# Refining a minibinder against an FMN reductase-like domain

The target is an NADPH-dependent FMN reductase-like domain-containing protein from Bacillales. The site combines helices, a loop and a short strand, and offers both hydrophobic and charged side chains.

Target sequence: MKILTLLGSSRKEGNTEFLTEQALSNITHTTIRLSDYHIEPITDMRHTESGFSSVHDDYEQLLELFLSHDIIIFATPIYWFGMSGQMKIFIDRWSQYLRDDRFNFKERLTQQRAYVITTGGSDPKLTGLPLIQQFGHIFDFVNMSFEDYIIGQAVKPGEIQQDSQALGKAAEWNSFFKNL

Starting binder, 71 residues: MEKRVSFKLEVIFRKGGRIKRVFNRKGKSVPADDPEAVRRALERLLRLLRTLKEDAGDDIEVEATIYRRER

All structures and binding effects here are computed, not measured in a laboratory.

The starting binder meets the target mainly through two strands and a helix. Its Phe13 and Phe23 rest on a patch formed by target Leu126, Leu129 and Ile132, while its helix lies across target Tyr149. Each candidate is made from the running best and compared with it. Mutations always refer to the binder.

## 1. Lys15Arg

Lys15, in the first strand, has no lasting contact with the target. Lys15Arg makes for a better predicted binder. Arg15 forms a salt bridge with target Asp123, plausibly because its longer side chain reaches the carboxylate more easily. This candidate becomes the running best.

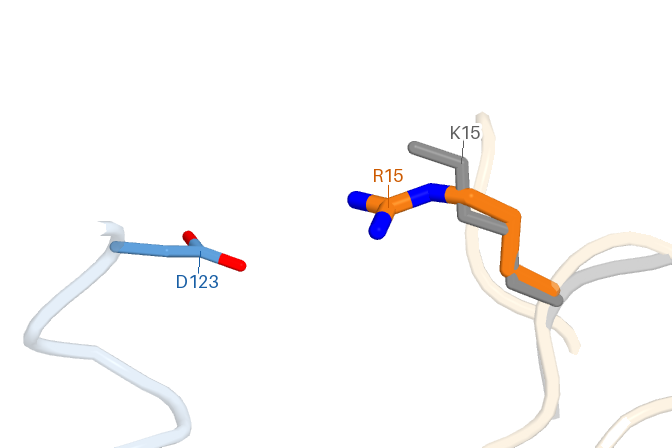
Lys15Arg near target Asp123, with the old side chain in gray, the new one in orange and target residues in blue. The close-ups each come from a single predicted structure, whose polar contacts are dashed; only those that persist from model to model count as bonds in the text.

## 2. Arg25Lys

Arg25, in the second strand, pairs with target Asp140 and lies against target Gly136, hydrogen bonding to its backbone. Against the running best, Arg25Lys likely loses on binding, by a wide margin. Lysine keeps the salt bridge but gives up Gly136. Charge alone seems insufficient, and arginine's broad, flat guanidinium group may matter. Arg25 stays.

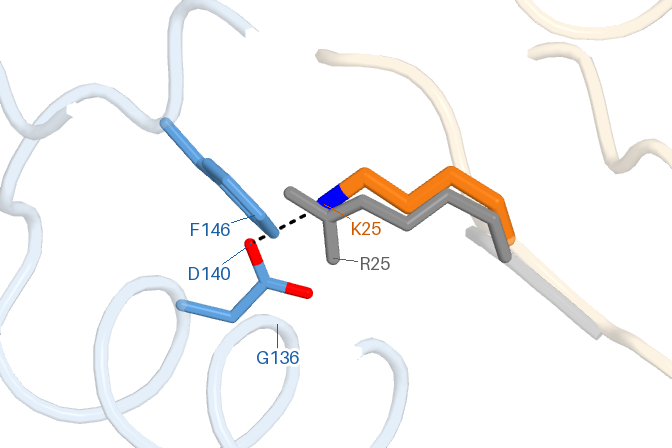
Arg25Lys with target Gly136, Asp140 and Phe146.

## 3. Arg25Glu

This mutation reverses the charge of the same arginine, the partner of target Gly136 and Asp140. With Arg25Glu, predicted binding comes out far weaker than for the running best. The variant cannot be placed on the target with confidence. Repulsion from Asp140 probably compounds the loss of arginine, and the mutation is dropped.

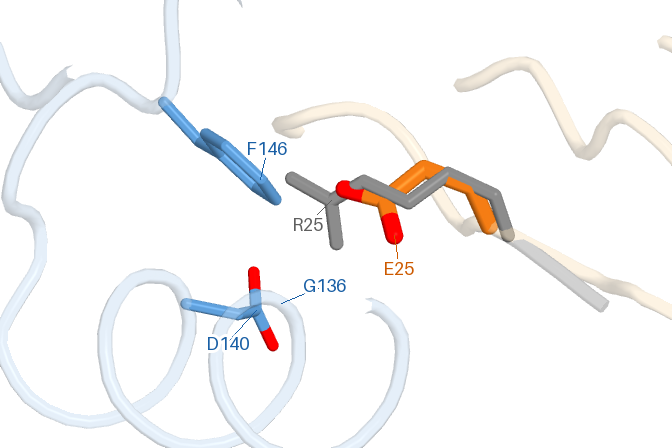
Arg25Glu with target Gly136, Asp140 and Phe146.

## 4. Arg44Lys

Arg44, in the helix, forms a salt bridge with target Glu147. The modelled grip of the Arg44Lys variant tightens. Lys44 hydrogen bonds to the backbone of target Phe146 instead. The smaller cationic group may fit more comfortably here, though this exchange of contacts does not clearly explain the gain. Lys44 is carried forward.

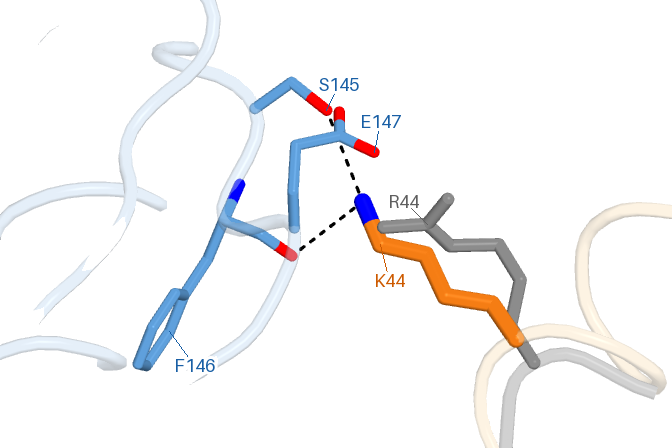
Arg44Lys with target Ser145, Phe146 and Glu147.

## 5. Lys44Asp

Here an acid replaces the lysine bonded to the backbone of target Phe146. Adding Lys44Asp should make binding much weaker. Asp44 finds no stable partner, and binder Arg25 loses its salt bridge to target Asp140, despite new contacts from binder Asn24, Arg25 and Lys28. A short, negative side chain probably suits neither a backbone carbonyl nor nearby target Glu147. Lys44 stays.

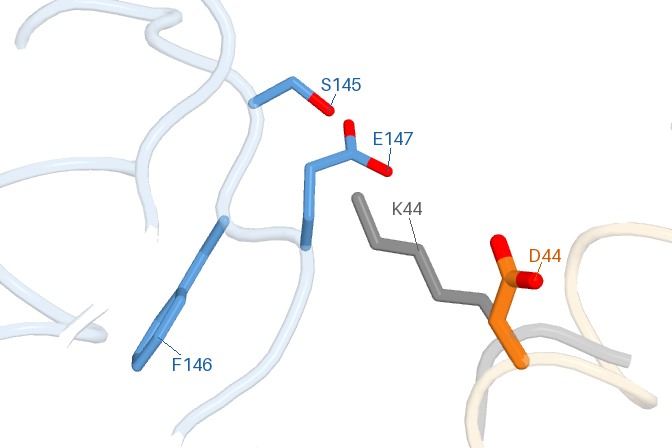
Lys44Asp with target Ser145, Phe146 and Glu147.

## 6. Asn24Pro

Asn24, in the second strand, only grazes target Gln133. The Asn24Pro variant is predicted to bind far less strongly than the running best, and no reliable bound arrangement emerges. Proline lacks an amide hydrogen and restricts the backbone, so it may distort the strand carrying binder Phe23 and Arg25. It is discarded.

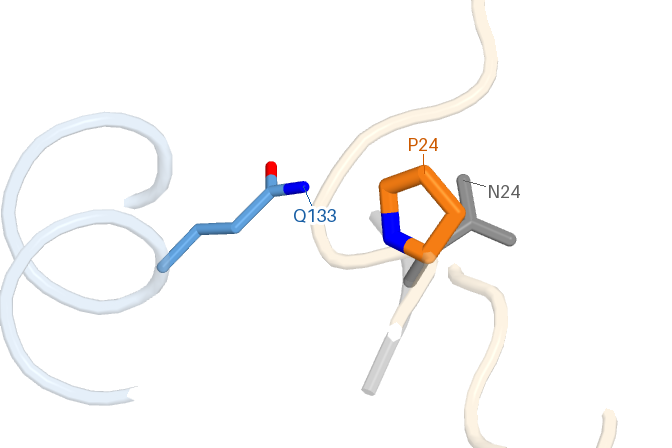
Asn24Pro beside target Gln133.

## 7. Lys44Arg + Leu48Ile

In the helix, Lys44 bonds to the backbone of target Phe146, and Leu48 leans on target Tyr149. Together, Lys44Arg + Leu48Ile make for a better predicted binder. Arg44 lies against target Ser145 and Glu147, while Ile48 touches Phe146, Asp148 and Tyr149. Binder Asn24 and Lys26 gain backbone hydrogen bonds to target Gln133 and Asp140. Binder Arg25 gains contact with Phe146, and Phe23 leaves target Leu129.

Both mutations are kept. Restoring Arg44 leaves Ile48 as the only difference from candidate 1, which this design outperforms. That points to isoleucine, whose branching near the backbone may fit the target strand better.

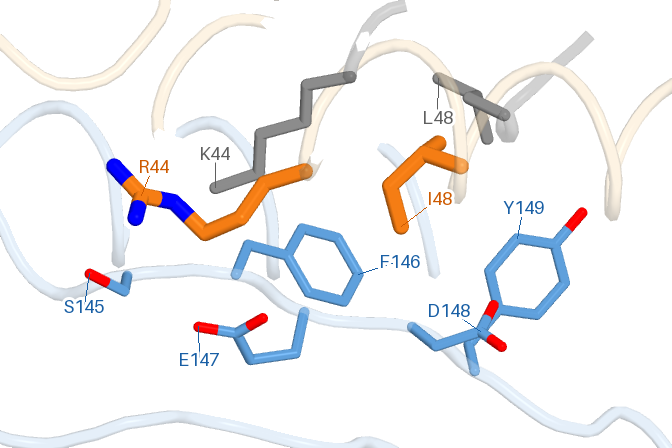
Lys44Arg + Leu48Ile with target Ser145, Phe146, Glu147, Asp148 and Tyr149.

## 8. Arg4Leu + Arg21Lys

Arg4, in the first strand, brushes target Asn143. Arg21, in the second, hydrogen bonds to the backbone of target Leu126. Against the running best, Arg4Leu + Arg21Lys likely loses on binding. Leu4 makes no persistent contact, and Lys21 merely skims target Leu126, Leu129 and Pro130. Binder Lys26 and Gly27 also lose their backbone bonds to target Asp140. The lost hydrogen bonds may be responsible, but neither mutation can be singled out. Both are dropped.

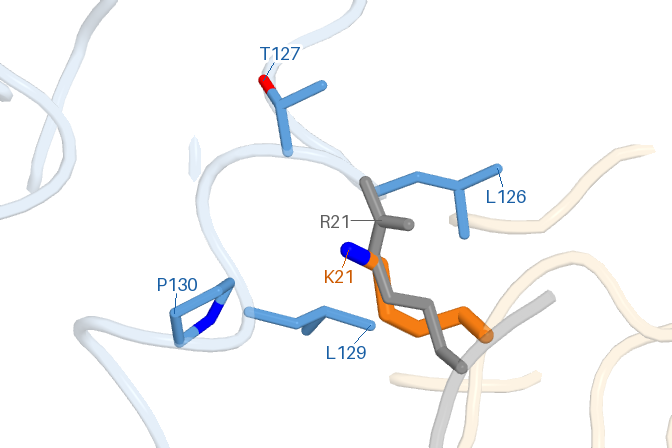
Arg21Lys with target Leu126, Thr127, Leu129 and Pro130.

## 9. Lys53Arg

Lys53 sits in the helix without a regular target partner. With Lys53Arg, computed binding comes out far weaker. Arg53 has no partner either. Farther away, binder Gly27 loses its bond to target Asp140, and binder Lys28 no longer rests against target Ser145. The contacts do not explain why such a mild change costs so much. Lys53 stays.

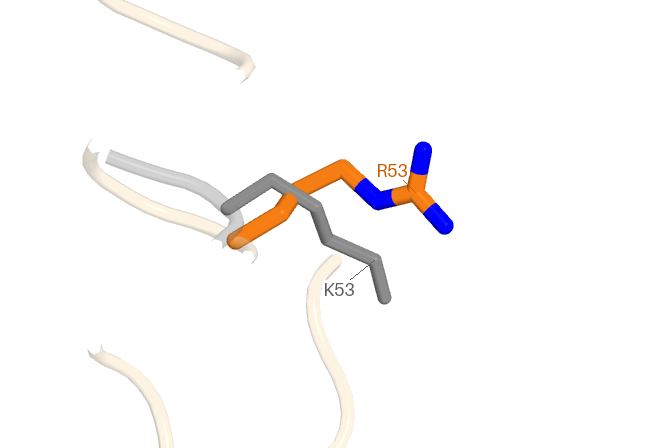
Lys53Arg, with no target residue close enough to be drawn.

## 10. Leu49Asn

Leu49, also in the helix, makes no consistent target contact. The predicted grip of the Leu49Asn variant loosens sharply. Asn49 stays clear of the target too, yet the binder's loop loses hydrogen bonds to target Asp140 and Thr110. Asparagine is polar and a poor helix former, so it may unsettle the fold that positions the interface. Leu49 is retained.

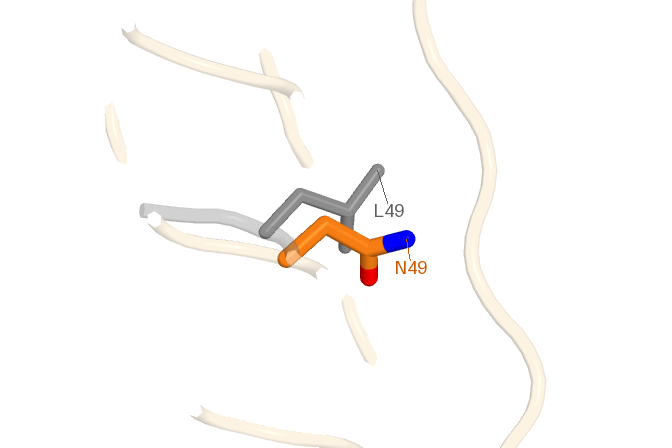
Leu49Asn, which has no target residue near enough to show.

## 11. Arg25Tyr + Lys26Arg

Arg25 now pairs with target Asp140 and rests on target Phe146. Lys26, in the following loop, bonds to Asp140 through its backbone. Adding Arg25Tyr + Lys26Arg should make binding weaker. Tyr25 lies against Phe146 and hydrogen bonds to its backbone, while Arg26 takes over the salt bridge. Binder Gly27 and Lys28 lose their hold on target Asp140 and Ser145, respectively. Moving the charge apparently fails to preserve the loop's fit, and neither mutation is kept.

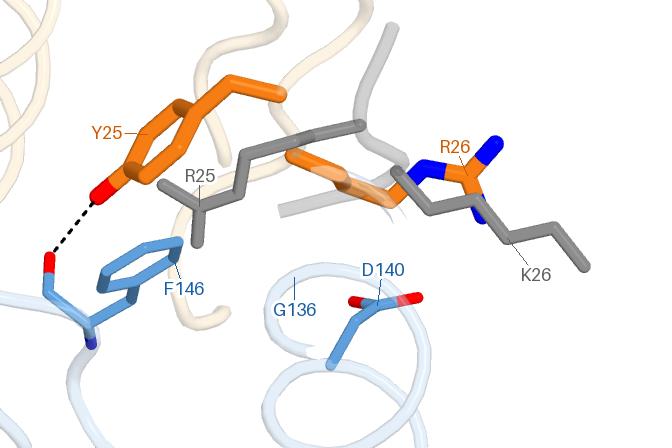
Arg25Tyr + Lys26Arg with target Gly136, Asp140 and Phe146.

## 12. Lys28Glu + Leu52Thr

Lys28, in the loop, hydrogen bonds to target Ser145 and the Thr110 backbone, and touches Asn143. Leu52, in the helix, contacts target Leu129 and Tyr149. The Lys28Glu + Leu52Thr variant is expected to bind less strongly than the running best. Glu28 has only glancing contact with target Asp140 and Ser145, and the smaller Thr52 keeps only Tyr149. Lost hydrogen bonds, reduced hydrophobic contact or both could be responsible. The pair is set aside.

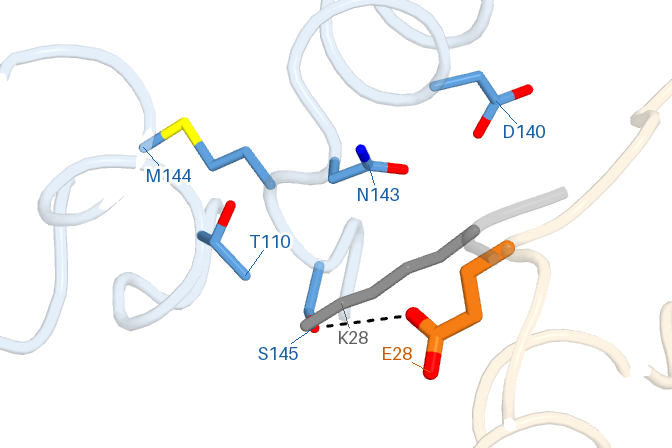
Lys28Glu with target Thr110, Asp140, Asn143, Met144 and Ser145.

## 13. Gly57Pro

Gly57, in the loop after the helix, has no settled target contact. Gly57Pro makes for a much worse predicted binder. Pro57 just brushes target Asp123, while the binder's loop at positions 26 to 28 loses bonds to target Asp140 and Thr110. Glycine can adopt backbone angles forbidden to proline, which this turn may need. Gly57 stays.

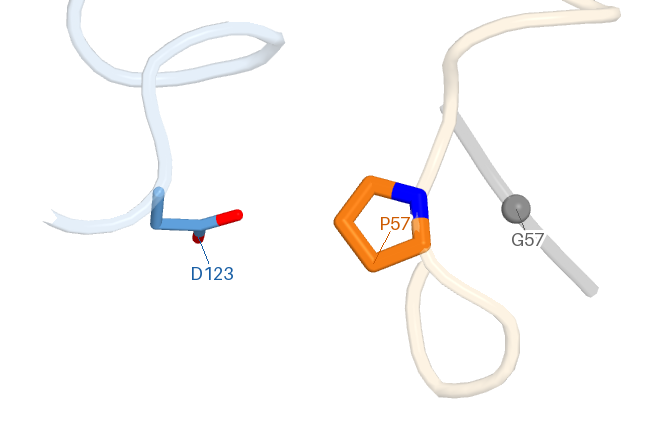
Gly57Pro near target Asp123.

## 14. Arg25Tyr

The arginine contacting target Asp140 and Phe146 is now replaced with Lys26 left in place. Against the running best, Arg25Tyr likely loses heavily on binding. Tyr25 again engages Phe146, and binder Lys26 forms a salt bridge with Asp140, but the loop's backbone bonds to Asp140 disappear. The milder loss in candidate 11 suggests that Arg26 partly compensates for the missing guanidinium group. Arg25 remains.

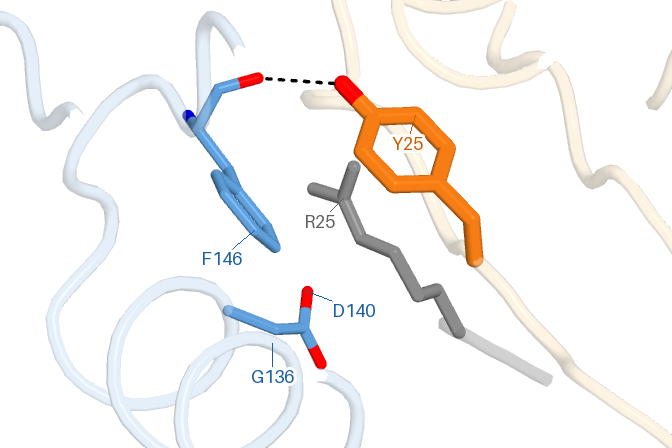
Arg25Tyr with target Gly136, Asp140 and Phe146.

## 15. Phe23Met

Phe23, in the second strand, nestles against target Ile132 and Gln133. With Phe23Met, predicted binding comes out far weaker, and the complex has no trustworthy geometry. Methionine is also hydrophobic, but its flexible chain probably cannot replace a flat, rigid ring against this target helix. Phe23 stays.

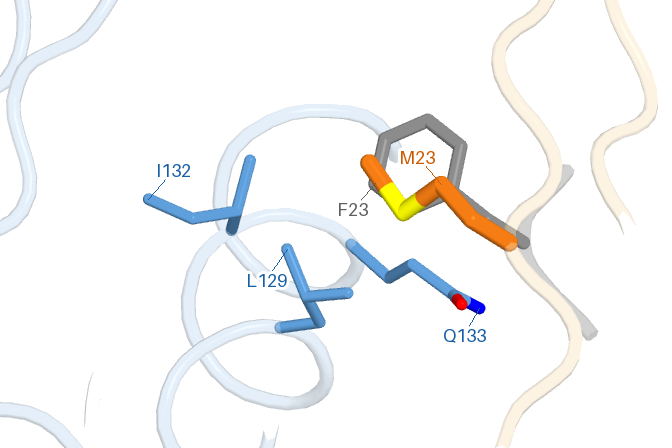
Phe23Met with target Leu129, Ile132 and Gln133.

## 16. Thr51Tyr

Thr51, in the helix, hydrogen bonds to target Asp148 and Lys169 and touches Tyr149. The modelled grip of the Thr51Tyr variant loosens greatly, and its placement on the target becomes uncertain. Tyrosine retains a hydroxyl but carries it on a bulky ring, probably too large for this spot. Thr51 stays.

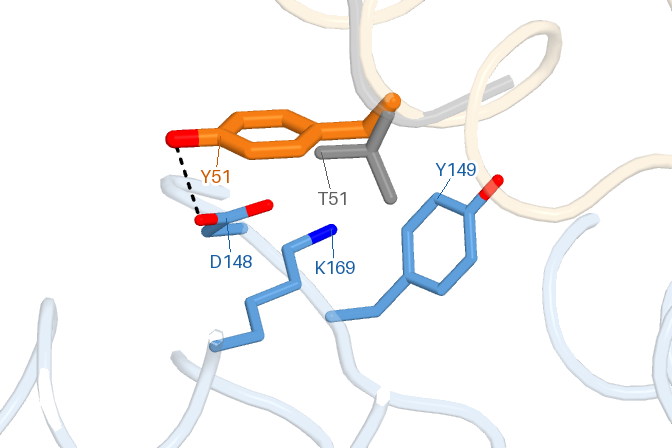
Thr51Tyr with target Asp148, Tyr149 and Lys169.

## The resulting design

Candidate 7 is the overall best, with a confidently modelled interface and far better predicted binding than the start. Its net mutations are Lys15Arg + Leu48Ile, although the salt bridge from Arg15 to target Asp123 is not among its final contacts.

Final sequence: MEKRVSFKLEVIFRRGGRIKRVFNRKGKSVPADDPEAVRRALERLLRILRTLKEDAGDDIEVEATIYRRER

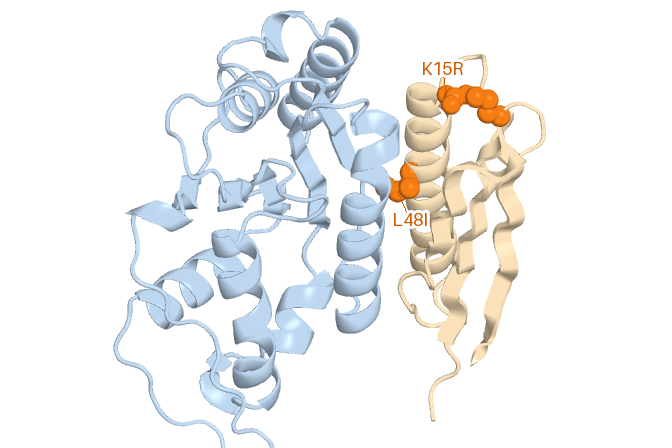
The final complex, with the target in pale blue, the binder in pale orange and side chains that differ from the start as orange spheres.

## What this target wants

The predictions favor a hydrophobic center with closely fitted polar groups around it. On the binder's strands, they favor phenylalanine at 23 against target Ile132 and Gln133, and arginine at 25 beside target Asp140 and Phe146. On its helix, they favor isoleucine at 48 and a small hydroxyl-bearing residue at 51, both against target Asp148 and Tyr149. Position 44 accepts either lysine or arginine, and arginine is preferred at 15.

Binder Arg21, Lys28 and Leu52 also carry contacts and look worth keeping, though they were changed only in pairs. So does the loop backbone that meets target Asp140.

The predictions argue against acids at binder positions 25 and 44, lysine or tyrosine at 25, methionine at 23, a bulky ring at 51, and proline at 24 or 57. They also favor keeping Leu49 and Lys53, which matter to modelled binding without steadily touching the target.